# A nanobody on the helical face of a metal transporter subunit

An aspartate stands on a helix, with a lysine and an arginine nearby and leucines and a valine further along the surface. This mixed patch belongs to the target, a metal ABC transporter substrate-binding protein from Limnohabitans sp., or possibly one domain of it.

Target sequence: MVPDKGNPHVHADPQRMLLVARALASRFAALAPLEKNRIEHNLKAFESTMTGKIQAWEQLARPLKGRTVITQHASFGYLWLWLGITPVADLEPKPGIPPTPAHLAKTLQLGQSKRPMAIVIAQHQDPKPAKWLSGQMSNSPALLILPATVTDVQADAWFRWFDLLISRLVQAAP

Starting nanobody: QVQLQESGGGLVQAGGSLRLSCAASGSIPDITRTGWYRQAPGKQREFVAISIGRRTAFAGSVKGRFTISRDNAKNTVYLQMNSLEPEDTAVYYCNVLIGMQYYWGQGTQVTVSA

Modelled complex:
């Protein structure tokens, strides 16, 4: 389906993945004319599934536009861009560097001012700083622990991953 | 393991209404989202309605005519289909996402006669 499974350039932007799939199918059909009908059939199936998913995701995620989050590491940058969510602080003062107590205090101050809807971390990260921060903030943002990428190689794994991401974010924004 | 059973399909004349039910058996501790999909003969399965908490999404072809609701006490999700058209004829499936896993019902046939 997608030629480069897990390609980080299109990884978290389903609109770009749709465009890439169309371009690659056109090029593969030109390079392998005997496979043209199979390639076009597979593209149509992918387009139908992806178009339906994007339509649903954008409807469900519309209230998230303009909302803010606190992150721990910049794992979800394309997701924020696609959804119109603004990360207002990072629990890592530099990439890969855990927060100091001073950084946590500064982040709490920003969080009380910016009132993010959620604190979002990846599954592999230490959740203790985010848990502490969530407990201290007066707006009680949701703590979301999400997979940073696809976790299996099944054909629908990418769709399941995005369904989970969107569902958790929508649930966090009552 | 989660098992889903759709019911409420059947034959109805254009302009009529049907209510589909999707009953979940077993323990369902944390449904991430629920949805309804349909597949007409010779066509790809398409989304119809999805709900996450109190938020919903509908396919453009059914918006304003279909609504989705839930009875948490019965672990049942409903699709109310009004102003049915022959183009709504399809097998309707309910679907849930729990964690990273989809669960699908077996489907129920809806036939809308002119």

All structures and outcomes here came from computed predictions, and none was measured. Residues are numbered sequentially along each chain, without an antibody numbering scheme. A script chose the mutations, and each trial was built on and compared with the template, the best design so far.

## The aspartate and its neighbouring helices

At the start, the target's aspartate, D163, met binder R33 from CDR1 and L97 and Y102 from CDR3. Binder CDR2 lay across target L60 and V170.

Trial 1 combined R33K, I52L and A57S, and ranked far worse. K33 kept the salt bridge to target D163 but no longer packed against it. L52 reached the same partners as isoleucine, while S57 traded contact with target A56 for a hydrogen bond to Q59. Binder T32 also left target S167. A looser fit was plausible, but no single mutation could be blamed.

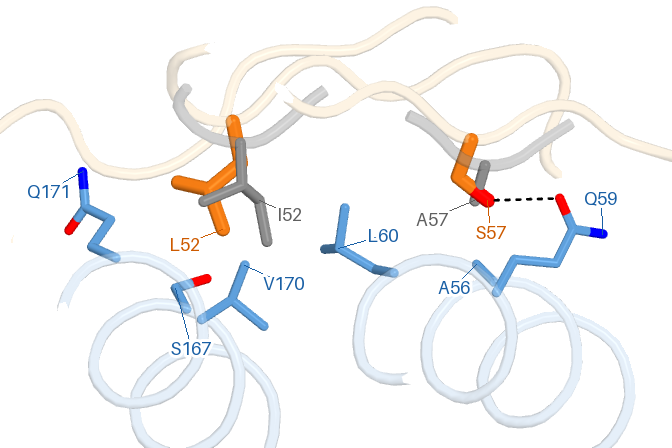
I52L and A57S near target A56, Q59, L60 and V170, with old side chains gray, new ones orange and target residues blue. Each close-up shows one of several predicted models, with close polar atoms joined by dashes; a bond that most other predictions lack is treated as absent in the text.

Trial 2, D30P, left the ranking about level. Neither side chain at this CDR1 position touched the target consistently. Hydrogen bonds appeared elsewhere, including one from binder Y37 to target K53, without benefit, and the template stayed.

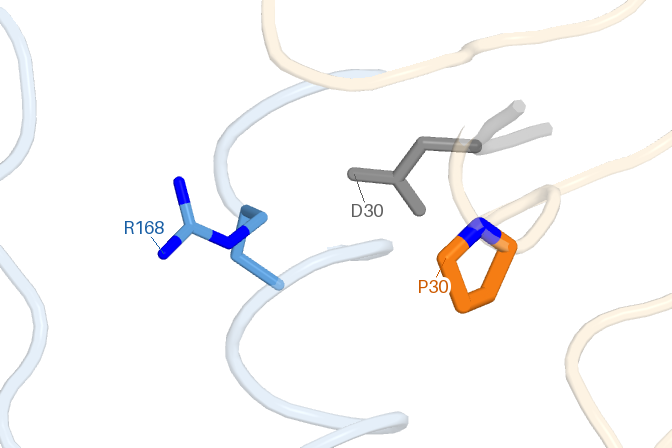
D30P shown with target R168.

With Y102K in trial 3, the modelled interaction got weaker. The tyrosine had hydrogen-bonded to target K53 and D163 and packed against R160 and D163. Lysine formed a salt bridge to D163 but brought positive charge close to K53. The ion pair apparently could not repay that repulsion and the loss of the ring.

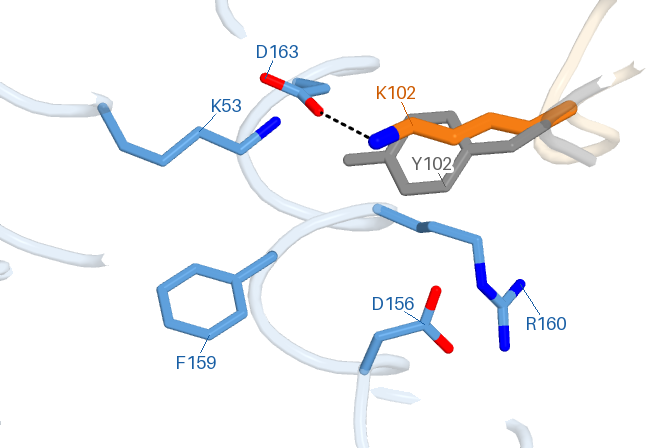
Y102K among target K53, R160 and D163.

A57Q, in trial 4, made no real difference and was not kept. Like the serine before it, glutamine gave up target A56 and hydrogen-bonded to Q59, while still resting on L60. This CDR2 position could evidently accept a longer polar side chain.

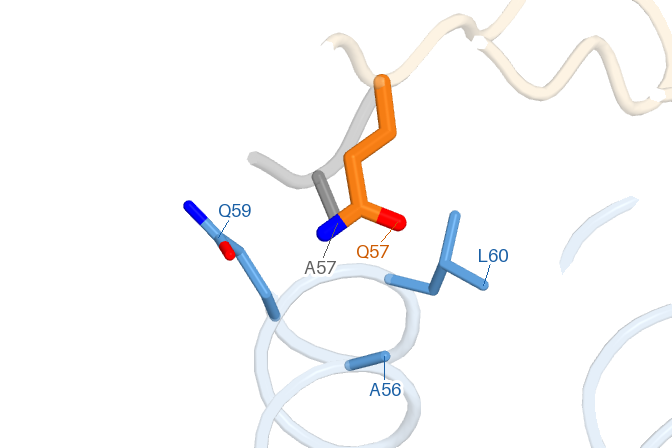
A57Q beside target A56, Q59 and L60.

Trial 5 brought together R33H, A57H and Y102W, giving a far poorer predicted binder. The model could not place the nanobody reliably, so the new contacts were unknown. Both binder side chains that had made polar bonds to target D163 were replaced at once, which may have unsettled the interface.

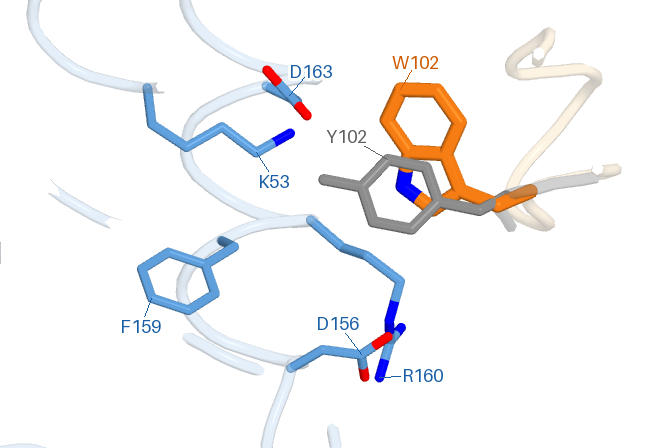
Y102W near target K53, R160 and D163, with the variant laid onto the earlier design's pose.

## The hydrophobic patch under CDR2

In trial 6, I52F with L97I ranked far worse. Binder I52 had spanned target L60, S167, V170 and Q171. Phenylalanine missed L60, and binder I50 lost it too. In CDR3, I97 only grazed target D163, where leucine had packed. Both mutations preserved hydrophobicity, so shape was the likelier problem.

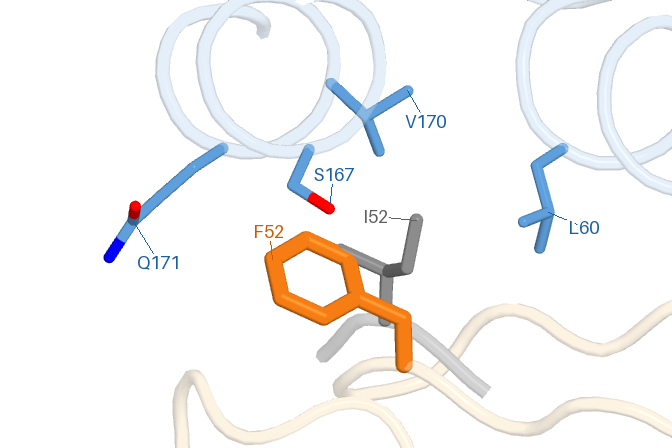
I52F with target L60, S167, V170 and Q171.

R33S and A57L, in trial 7, made the modelled interaction much weaker. Serine lost the arginine's hold on target D163 and found no steady partner. L57 kept the alanine's contacts, but binder I52 slipped off target V170 and binder R55 off P63. Either the short serine or crowding by leucine could have been responsible.

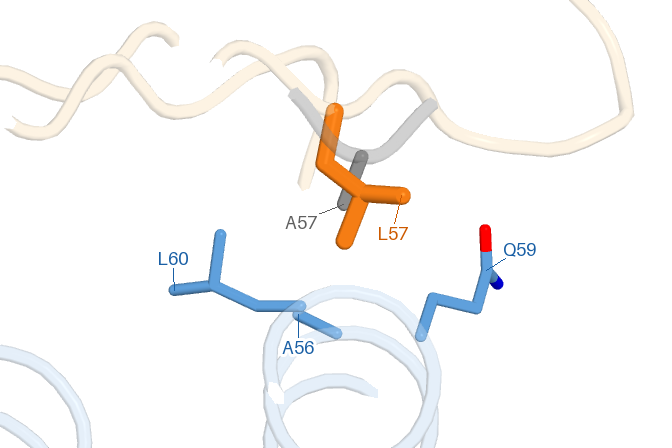
A57L against target A56, Q59 and L60.

Trial 8 paired I52N with A57N and ranked far below the template. No dependable binding arrangement emerged. Since position 57 had tolerated an amide, suspicion fell more on N52, which replaced the hydrocarbon covering target L60 and V170 with a polar group.

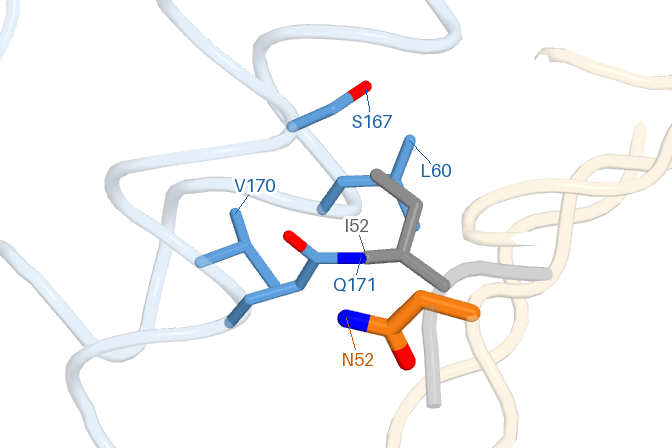
I52N near target L60 and V170, with the variant superimposed on the earlier design's pose.

## CDR1, CDR3 and the flanks of the helix

Trial 9, I31F, produced a better predicted binder. Isoleucine had only brushed target Q171, whereas phenylalanine packed against it, perhaps because a flat ring lies well along a glutamine side chain. Binder I52 gave up its own contact with Q171, and binder T32 left target S167. The F31 design became the template.

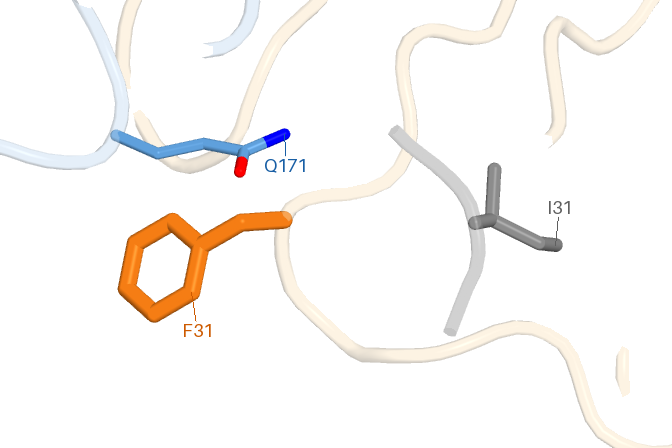
I31F at target Q171, with the old binder laid onto the new pose.

F31G, I52M and F58Y together ranked about the same in trial 10. G31 replaced ring packing with a backbone hydrogen bond to target Q171. M52 kept target L60 and exchanged V170 for I166, and Y58 preserved the backbone bond to target Q59. Binder Y102 gained contacts with target F159. Gains and losses may have cancelled, and the template was unchanged.

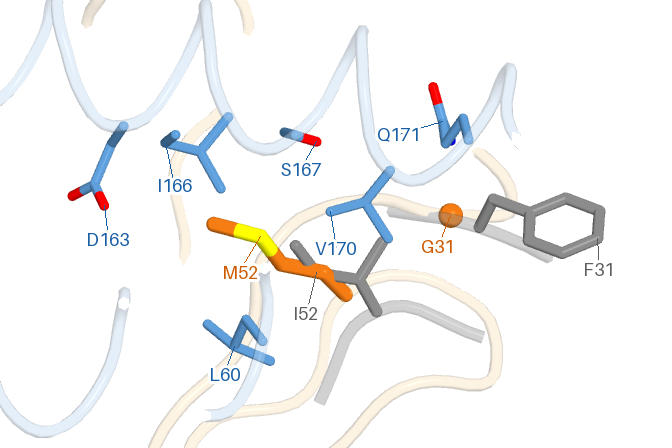
I52M and F31G with target L60, I166, V170 and Q171.

Trial 11 tested Y102W alone, and the modelled interaction became much weaker. Tryptophan still leaned on target D163, but the hydrogen bonds to K53 and D163 and the packing on R160 were gone. Together with the lysine result, this suggested that the site suited tyrosine's particular pairing of a compact ring and a hydroxyl.

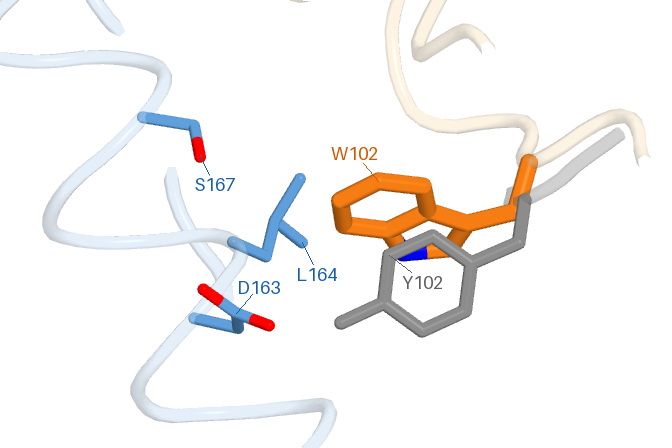
Y102W near target D163, L164 and S167, with the old binder placed on the new pose.

Trial 12 introduced T32L and Q101W, and ranked better. Neither old side chain had a steady partner in the template. L32 now packed on target Q171, and W101, in CDR3, on target Q154 and R160. Tryptophan offers a broad face for an arginine to lie against, so the added surface plausibly helped. Both mutations were carried forward.

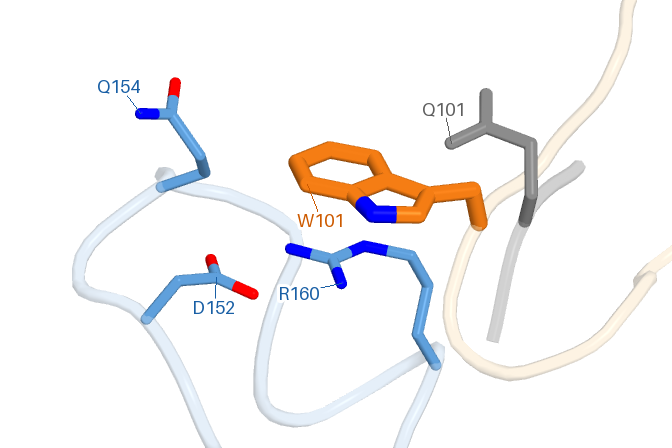
Q101W with target D152, Q154 and R160.

A57R, L97S and W101N yielded a far poorer predicted binder in trial 13. The complex was too uncertain for its contacts to be read. The mutations removed the large nonpolar groups that had covered target R160, D163 and L164 and put a long cation beside L60, any of which might have hurt.

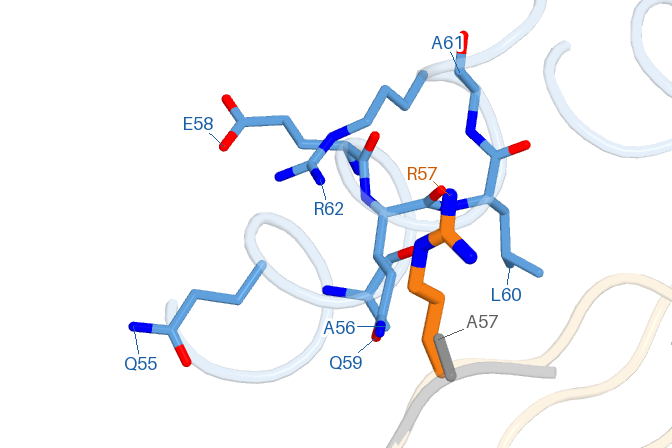
A57R near target A56, Q59, L60 and R62, with the variant laid onto the earlier design's pose.

In trial 14, L32Y, I50P and Y102S ranked far worse. Again the model found no convincing placement. Serine lacked the ring that had by now settled against target D156, F159 and R160. Proline may also have distorted the binder strand that had presented I50 to target L60.

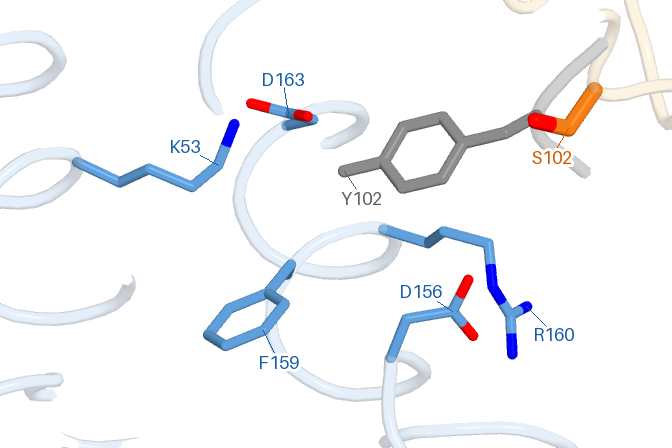
Y102S near target D156, F159, R160 and D163, with the variant overlaid on the earlier design's pose.

## Around D163 and the rim of the site

With R33Q, F58Y and M100A in trial 15, the modelled interaction got stronger. R33 had formed a salt bridge to target D163 while sitting near the like charge of K53. Neutral Q33 hydrogen-bonded to both D163 and S167, plausibly avoiding that repulsion. Y58 made a backbone bond to target Q59, which F58 had scarcely reached in this template. A100 lost methionine's packing on target W161 and L164 but kept its backbone bond to R160. All three entered the template, with their separate contributions unresolved.

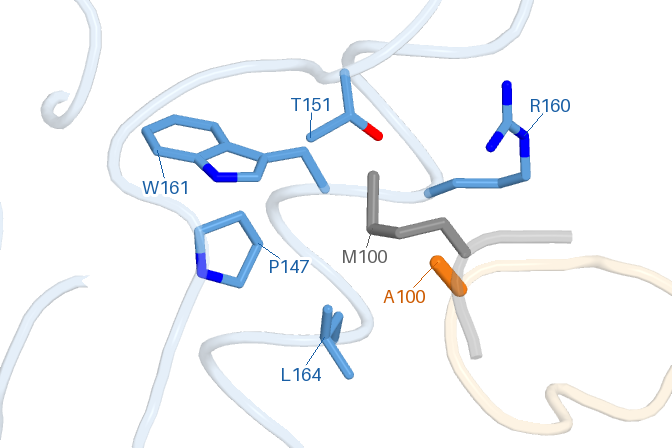
M100A with target R160, W161 and L164.

Trial 16, Y58Q with L97T, gave a much poorer predicted binder. Q58 lost the backbone bond to target Q59, and the shorter T97 fell away from D163. Binder Q33 also lost its bond to target S167. Every replacement of L97 had accompanied a large decline, although always alongside other mutations.

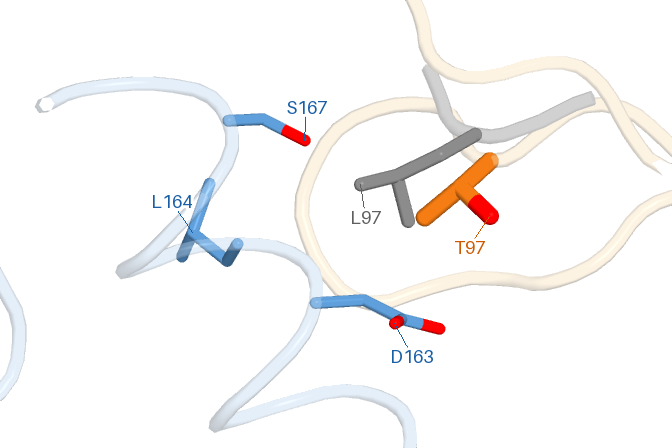
L97T near target D163, L164 and S167.

R54Y left the ranking essentially unchanged in trial 17 and was not adopted. Neither arginine nor tyrosine at this CDR2 position engaged the target steadily, so the ring apparently had nothing to lie against.

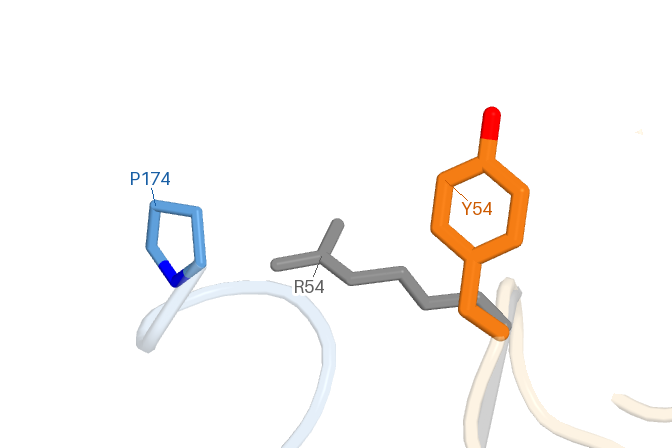
R54Y shown with target P174.

Trial 18, L32T, ranked level with the template, which was retained. The leucine had moved onto target R168, and threonine lost that contact while binder F31 regained Q171. This hinted that W101 had mattered more in trial 12, though the surrounding residues had since changed.

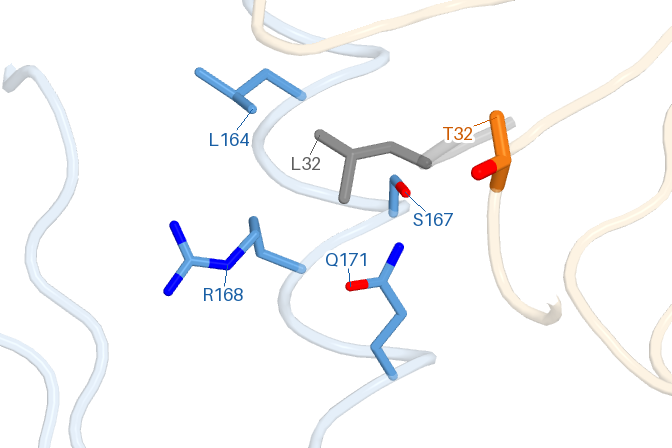
L32T with target S167, R168 and Q171.

## The assembled interface

The best design came from trial 15 and carried I31F, T32L, R33Q, F58Y, M100A and Q101W. It ranked far better than the starting nanobody, and its interface was predicted with confidence.

Final nanobody: QVQLQESGGGLVQAGGSLRLSCAASGSIPDFLQTGWYRQAPGKQREFVAISIGRRTAYAGSVKGRFTISRDNAKNTVYLQMNSLEPEDTAVYYCNVLIGAWYYWGQGTQVTVSA

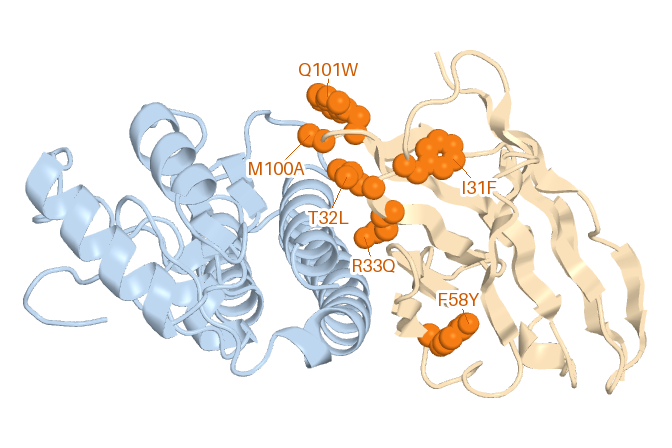
The whole final complex, with the target pale blue, the binder pale orange and the side chains that differ from the start as orange spheres.

The predictions favored surrounding target D163 with close packing and neutral hydrogen bonds. The clearest requirement was tyrosine at binder position 102, lying against target F159 and R160 and bonding to D163. Glutamine at 33 and leucine at 97 completed this centre, although neither was tested alone.

Over target L60 and V170, the predictions favored aliphatic side chains, supplied by binder I50 and I52, with alanine sufficient at 57. Binder positions 58 and 100 hydrogen-bonded through their backbones to target Q59 and R160. At the flanks, phenylalanine at 31 helped near target Q171, and tryptophan at 101 probably helped at R160. Binder positions 30, 32 and 54 tolerated the single mutations tried.

The predictions argued against lysine or tryptophan at binder position 102. More tentatively, they disfavored positive charge near target K53, a polar or aromatic side chain at binder position 52, and a shorter or β-branched one at 97.